Biochemist: The target is a PIN domain-containing protein from Actinomycetota.

Target sequence: MRVMIDTNVLLSSIIFRSSSTVSVIRASTQGPHELLLSTFVIEEARAVVARKWPKRREALEQYLLQLSFETIVTPLTPEPDLFDIRDPNDYPVLYSAIIGAADVFVTGDKDFVDVDVETPTIMTPSEFERFFSH

Starting minibinder: SRIRRMLPFLKRLQERRGRFFDRFRRARARRGPSTDSPEYRRVVDRFRSVTRRFDRMIAELEALLRQ

A model of the two together, with the target as the first chain:
């Protein structure tokens, strides 16, 4: 299973050690599953940590070096008609999940309630944990 | 075993991804010249690469279940 996560899921696991987000990353990094990170998420995580937790910048880099993932390049100028979704500039991580052939996109952002795509399946960290843990 | 539960699930993911990719290619082909964009080609290459990797992984898991 190919699993993409957003910035808040990544930082919640690293900074806050949230049990649901830690579980998502642990499950996604174990075979046969693959964790996907977009370049947008990596750069946003760096910017947020540098601003909010500057003493944790090296810890973030060490965490990323140890984390097993495939990088999906988020294009600076997405093609607007490549997929039948809303403006890809409003949804850079969902766009990256689609072009990255993700099966699942894990996000707590409620703005995705109205997004109607067959793949990836969009779910919260809690939904992901429930679906893959009992 | 975990492999016995995981194998049908991985097959369903592969099939769903394949259906999406087939629809994506057909819809794009109807749009004409834009189907040759560099980004379109990268997406096609990624989906084909992912399909090959999943086909190998599924075949390996099936072989393990036969042992």
């Amino acid at each position: 299973m190919r699993v993409m996560i957003d910035t808040n899921v990544l930082l919640s696991s690293i900074i806050f050690r949230s049990s649901s987000t830690v579980s998502v990353i642990r499950a996604s990094t174990q075979g046969p599953h693959e964790l996907l990170l977009s370049t947008f998420v990596i750069e946003e995580a760096r910017a947020v940590v540098a601003r909010k937790w500057p003493k944790r910048r090296e810890a973030l880099e060490q965490y990323l070096l140890q984390l097993s993932f495939e990088t999906i390049v988020t294009p600076l100028t997405p093609e607007p008609d490549l997929f039948d979704i809303r403006d890809p500039n409003d949804y850079p991580v969902l766009y990256s999940a689609i072009i990255g052939a993700a099966d699942v996109f894990v996000t707590g952002d409620k703005d995705f309630v109205d997004v109607d795509v067959e793949t990836p399946t969009i779910m919260t960290p809690s939904e992901f944990e429930r679906f893959f843990s009992h | 075993s975990r492999i016995r539960r995981m194998l049908p699930f991985l097959k369903r993911l592969q099939e769903r991804r394949g259906r999406f990719f087939d629809r994506f290619r057909r819809a794009r082909a109807r749009r004409g010249p834009s189907t040759d964009s560099p980004e379109y080609r990268r997406v096609v290459d990624r989906f084909r690469s992912v399909t090959r990797r999943f086909d190998r992984m599924i075949a390996e898991l099936e072989a393990l279940l036969r042992q």

All the structures and binding outcomes here are predicted, not measured.

The first mutation in the binder is F47Y. What does it do?

Structural biologist: F47, in helix 2, rests against the target's A101. Tyrosine is predicted to stabilize the complex, so this design becomes the template. The ring keeps its contact and gains a hydrogen bond to the backbone of target I98, probably because the hydroxyl adds a polar anchor with little extra bulk.

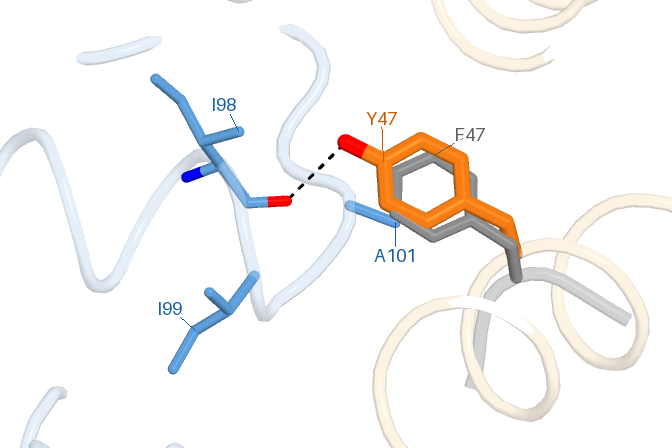
F47Y near target I98, I99 and A101, with the old side chain gray, the new one orange and target residues blue. Each close-up shows one of several predicted models, with close polar atoms joined by dashes; the text follows the consensus of the predictions, so the two can differ.

Biochemist: What about R46Y with R53H?

Structural biologist: Both helix 2 arginines form salt bridges to the target's E70, despite lying near its positive R2. R46 also touches target G100, and R53 pairs with E34. The design is expected to hurt badly. Y46 hydrogen-bonds to E70 and lies against I72 and G100, but H53 finds no stable partner. Losing the salt bridges may outweigh any relief of repulsion, though I can't divide the blame.

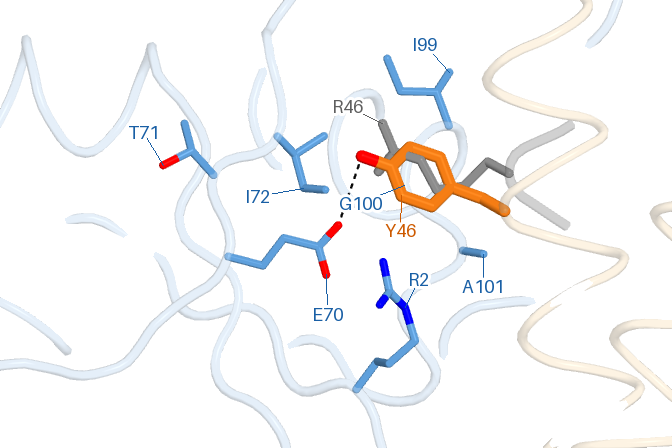
R46Y beside target R2, E70, I72 and G100.

Biochemist: And L13I, in helix 1?

Structural biologist: L13 sits against target M1 and D103. Isoleucine is predicted to destabilize the complex. It keeps D103 but loses M1, as does the binder's F9. Branching closer to the backbone may give it the wrong shape to reach M1.

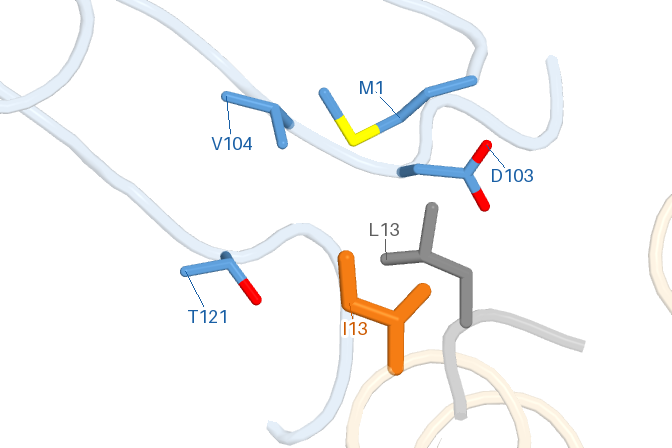
L13I with target M1, D103, V104 and T121.

Biochemist: How does M57L fare?

Structural biologist: M57, in helix 2, leans on the target's P32. Predicted stability is essentially unchanged, and the template keeps methionine. Leucine makes the same contact, so either hydrophobic side chain seems adequate.

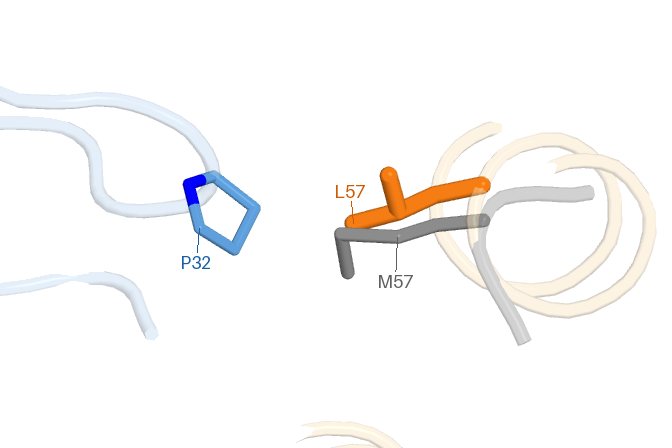
M57L next to target P32.

Biochemist: Next, L10K and F24L together.

Structural biologist: In helix 1, L10 only grazes target M1 and P32, while F24 lies against L82 and F83. The pair is predicted to destabilize the complex severely. No reliable binding arrangement emerges, so I can't describe new contacts. A charge near nonpolar residues or the loss of the aromatic ring could be responsible.

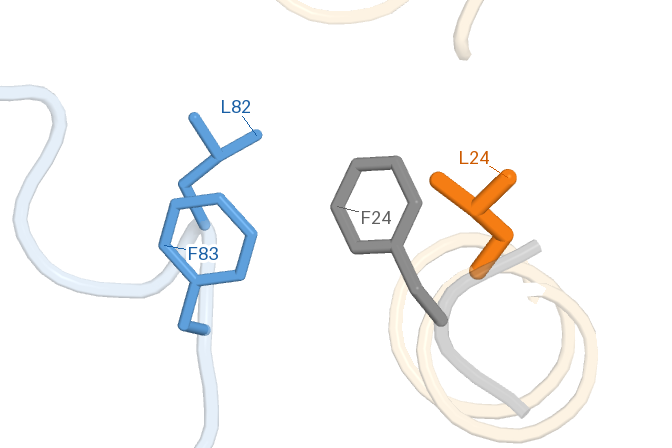
F24L near target L82 and F83, with the variant laid onto the earlier design's pose.

Biochemist: What happens with M6V and V50I?

Structural biologist: M6, in helix 1, touches target P32, and V50, in helix 2, touches R2 and A101. This combination is expected to hurt. V6 has no lasting contact, and I50 retains only R2. Valine may be too short and isoleucine an awkward fit, but their effects aren't separated.

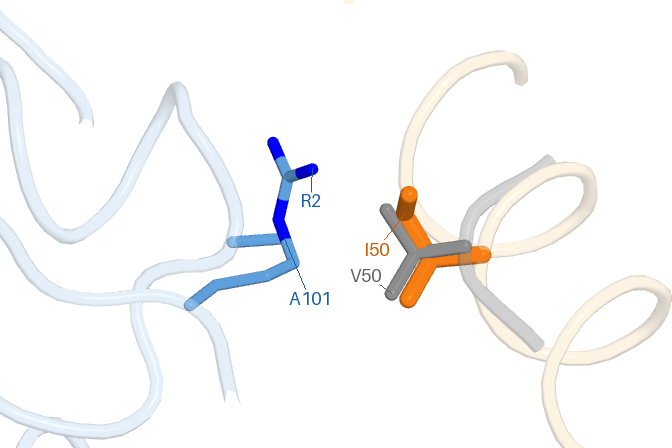
V50I beside target R2 and A101.

Biochemist: And R16H with F20Y?

Structural biologist: Both are in helix 1. R16 hydrogen-bonds to the target's T121, and F20 nestles among F83, I98 and T119. Together the mutations are predicted to destabilize the complex. H16 bonds to the backbone of E118 instead, while Y20 trades F83 for E118. A hydroxyl may suit that largely hydrophobic patch poorly, though histidine could contribute too.

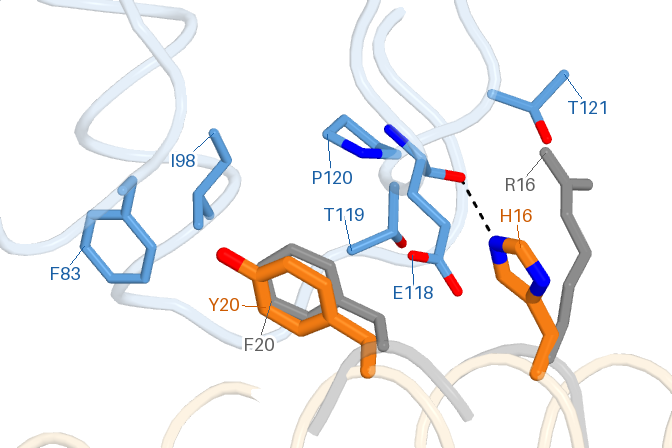
F20Y and R16H among target F83, I98, E118, T119 and T121.

Biochemist: What do F9Y and E39Q do?

Structural biologist: F9, in helix 1, contacts target M1 and F132. E39, in helix 2, touches L82 and Y95 and hydrogen-bonds to Y95 and the backbone of E79, despite E79's like charge. The pair is expected to hurt. Y9 keeps both partners, while Q39 touches E79 and still bonds to Y95, but loses L82 and the backbone bond. Those losses, or the new hydroxyl on Y9, might offset removing the repulsion.

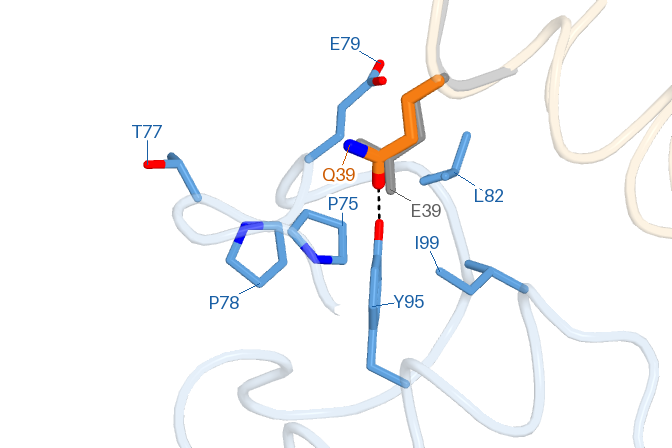
E39Q near target E79, L82 and Y95.

Biochemist: Back at position 47, what about Y47W?

Structural biologist: Y47 has its hydrogen bond to the target's I98 backbone and its contact with A101. Tryptophan is predicted to destabilize the complex greatly. It keeps both interactions, so the contacts don't explain the result. The larger ring may simply fit less comfortably.

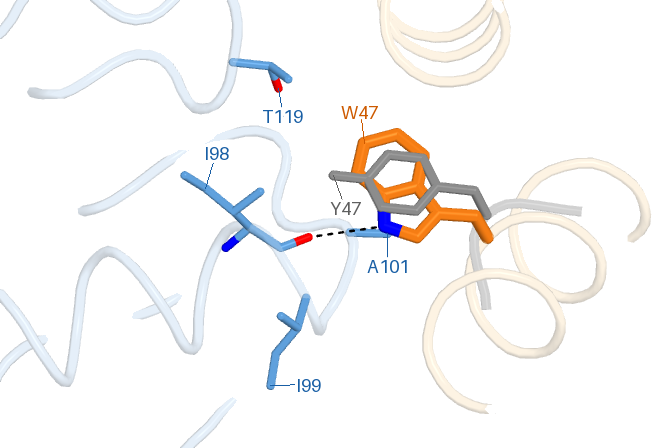
Y47W with target I98, I99, A101 and T119.

Biochemist: Then R31K with E39A?

Structural biologist: R31, in helix 1, lies against target D81 and hydrogen-bonds to its backbone, and E39 engages E79, L82 and Y95. The expectation is that this hurts. K31 only brushes D81, and A39 scarcely reaches L82. Both give up hydrogen bonds, a plausible cost. Neither design that removes E39's charge comes out ahead, although each carries a second mutation.

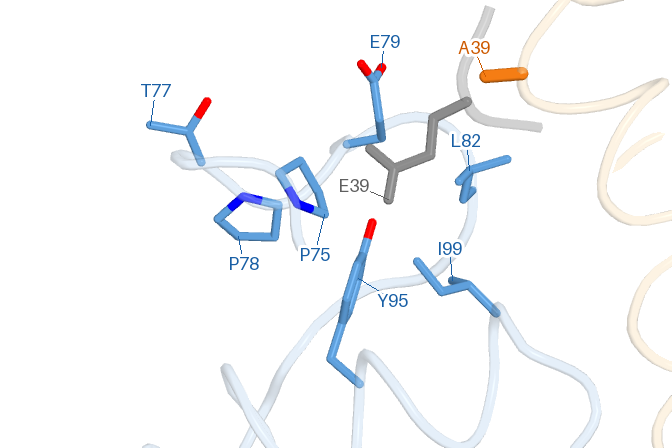
E39A near target E79, L82 and Y95.

Biochemist: What about L10I alone?

Structural biologist: L10 makes just glancing contact with target M1 and P32. Even so, isoleucine is predicted to destabilize the complex. It skims P32 and H33, while the binder's M6 loses P32, F9 loses M1 and R46 loses its salt bridge to E70. Position 10 may matter through how it seats its neighbors.

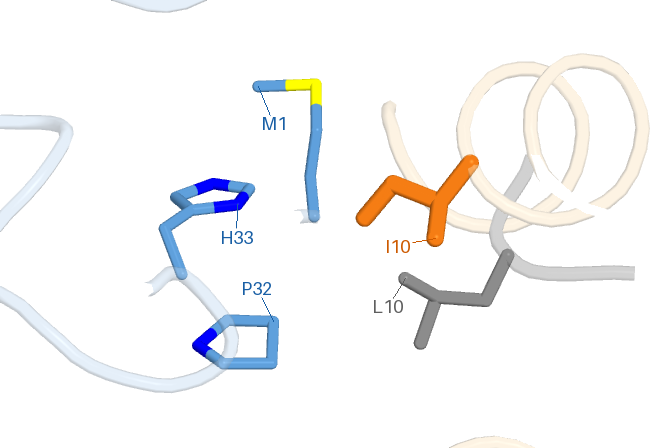
L10I beside target M1, P32 and H33.

Biochemist: And R23K, in helix 1?

Structural biologist: R23 forms a salt bridge with the target's E118. Lysine is expected to hurt. The bridge survives, and the only loss is distant, between binder V50 and target A101. That offers little explanation, but charge alone seems insufficient here.

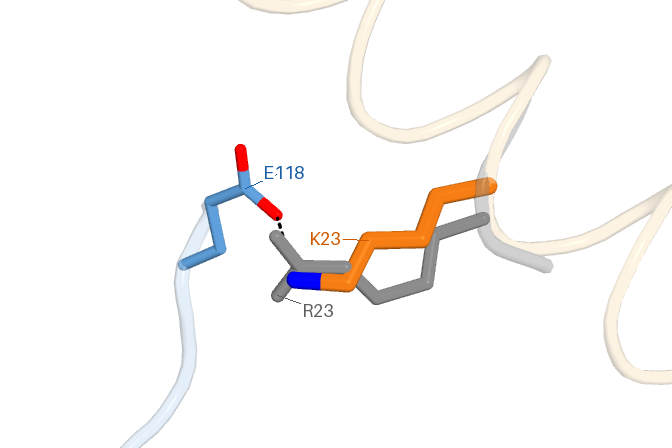
R23K next to target E118.

Biochemist: Suppose L13I comes with R17Q.

Structural biologist: L13 touches target M1 and D103, and R17, a helical turn away, forms a salt bridge with D103. This design is predicted to destabilize the complex. The binder shifts, I13 makes only faint contacts, and Q17 keeps a hydrogen bond to D103 without the charge pairing. Since L13I is unfavorable alone, I can't tell what glutamine costs.

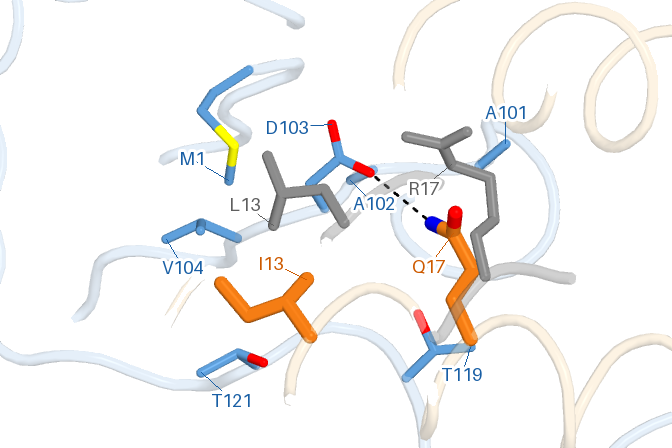
R17Q and L13I around target M1, D103, V104 and T121.

Biochemist: How about F20M?

Structural biologist: F20 sits among the target's F83, I98 and T119. Methionine is expected to help, and this design is the new template. The binder repositions, with M20 touching L82, I98 and T119. Binder R16 gains a salt bridge to E118, while R23 gives up its own and bonds to the backbone of L82. A flexible hydrophobic chain may let the helix settle in a way a rigid ring doesn't.

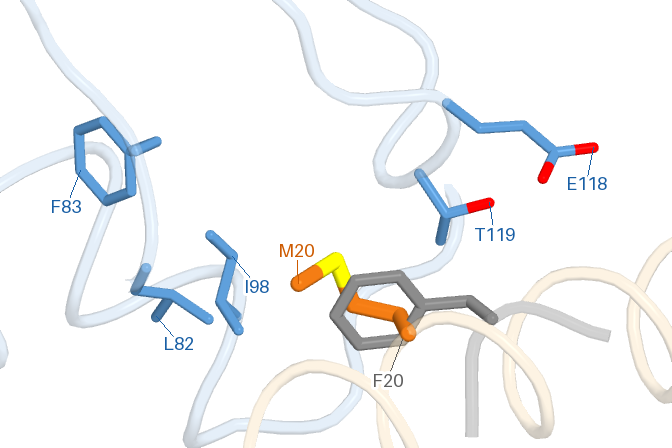
F20M among target L82, F83, I98, E118 and T119.

Biochemist: What does R16L do on that template?

Structural biologist: R16 now has that salt bridge, plus hydrogen bonds to target T119, T121 and the E118 backbone. The mutation is predicted to make little difference, so arginine stays. L16 rests on E118 and T119. Nonpolar contact may compensate for polar bonds that have to compete with water.

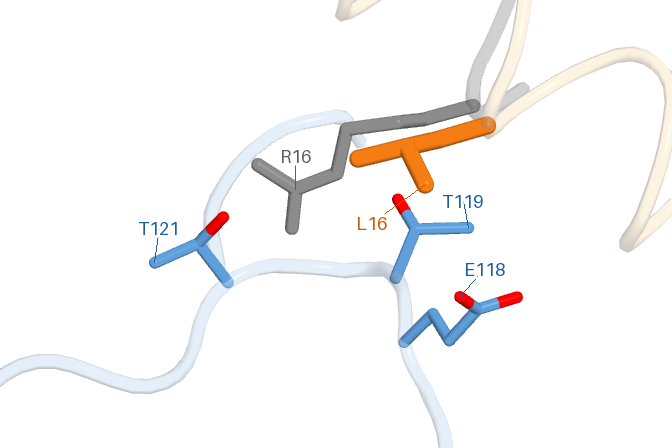
R16L beside target E118, T119 and T121.

Biochemist: And A27W with F54Y?

Structural biologist: A27, in helix 1, touches target E79, D81 and L82, while F54, in helix 2, hardly reaches M1 and D103. The pair is predicted to stabilize the complex, and both mutations join the template. W27 keeps alanine's partners, adds P80 and Y95, and hydrogen-bonds to the backbone at P80 and D81. Y54 bonds to the backbone of M1. The broad ring along the loop and the new hydroxyl are both plausible contributors, and neither is tested alone.

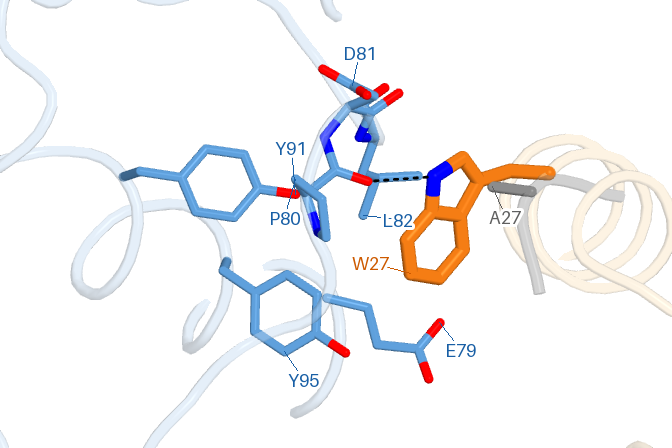
A27W with target E79, P80, D81, L82 and Y95.

Biochemist: What about P33L?

Structural biologist: P33, in the loop between the binder's helices, has no consistent target contact. Leucine is expected neither to help nor to hurt, so proline remains. L33 reaches target E79 while binder F24 loses L82, which may be an even trade.

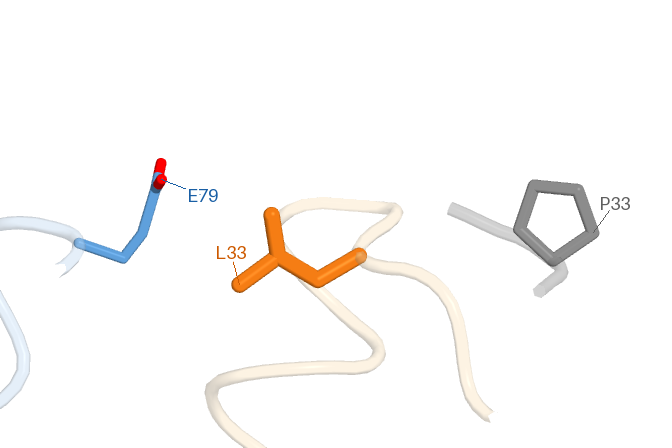
P33L near target E79, with the old binder laid onto the new pose.

Biochemist: Which design is best overall?

Structural biologist: The one carrying F20M, A27W, F47Y and F54Y. It is predicted to form a far more stable complex than the starting binder, with a confidently modelled interface.

Final sequence: SRIRRMLPFLKRLQERRGRMFDRFRRWRARRGPSTDSPEYRRVVDRYRSVTRRYDRMIAELEALLRQ

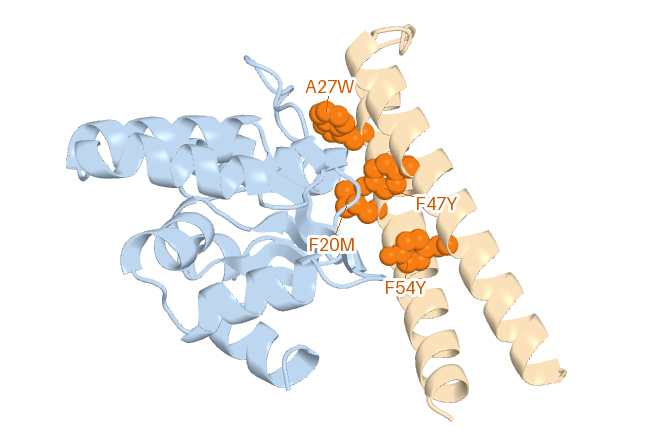
The whole final complex, with the target pale blue, the binder pale orange and side chains that differ from the start as orange spheres.

Biochemist: So what does this target want from a binder?

Structural biologist: The predictions favor hydrophobic side chains of the right shape along helix 1: leucine at 13 against target M1, and flexible methionine at 20 against I98 and T119, with F9 and F24 retained against F132 and L82. They also favor aromatics that hydrogen-bond to the target's backbone: tyrosine at 47 for I98 and, as a pair, tryptophan at 27 for the P80–D81 loop and tyrosine at 54 for M1. Binder arginines 17, 19, 46 and 53 meet target D103, E118, E70 and E34, though none is tested individually. Binder positions 16, 33 and 57 tolerate leucine.

The predictions argue against isoleucine at 10 or 13, lysine at 23 and especially tryptophan at 47. Among paired changes, the ones most to avoid are R46Y with R53H and L10K with F24L.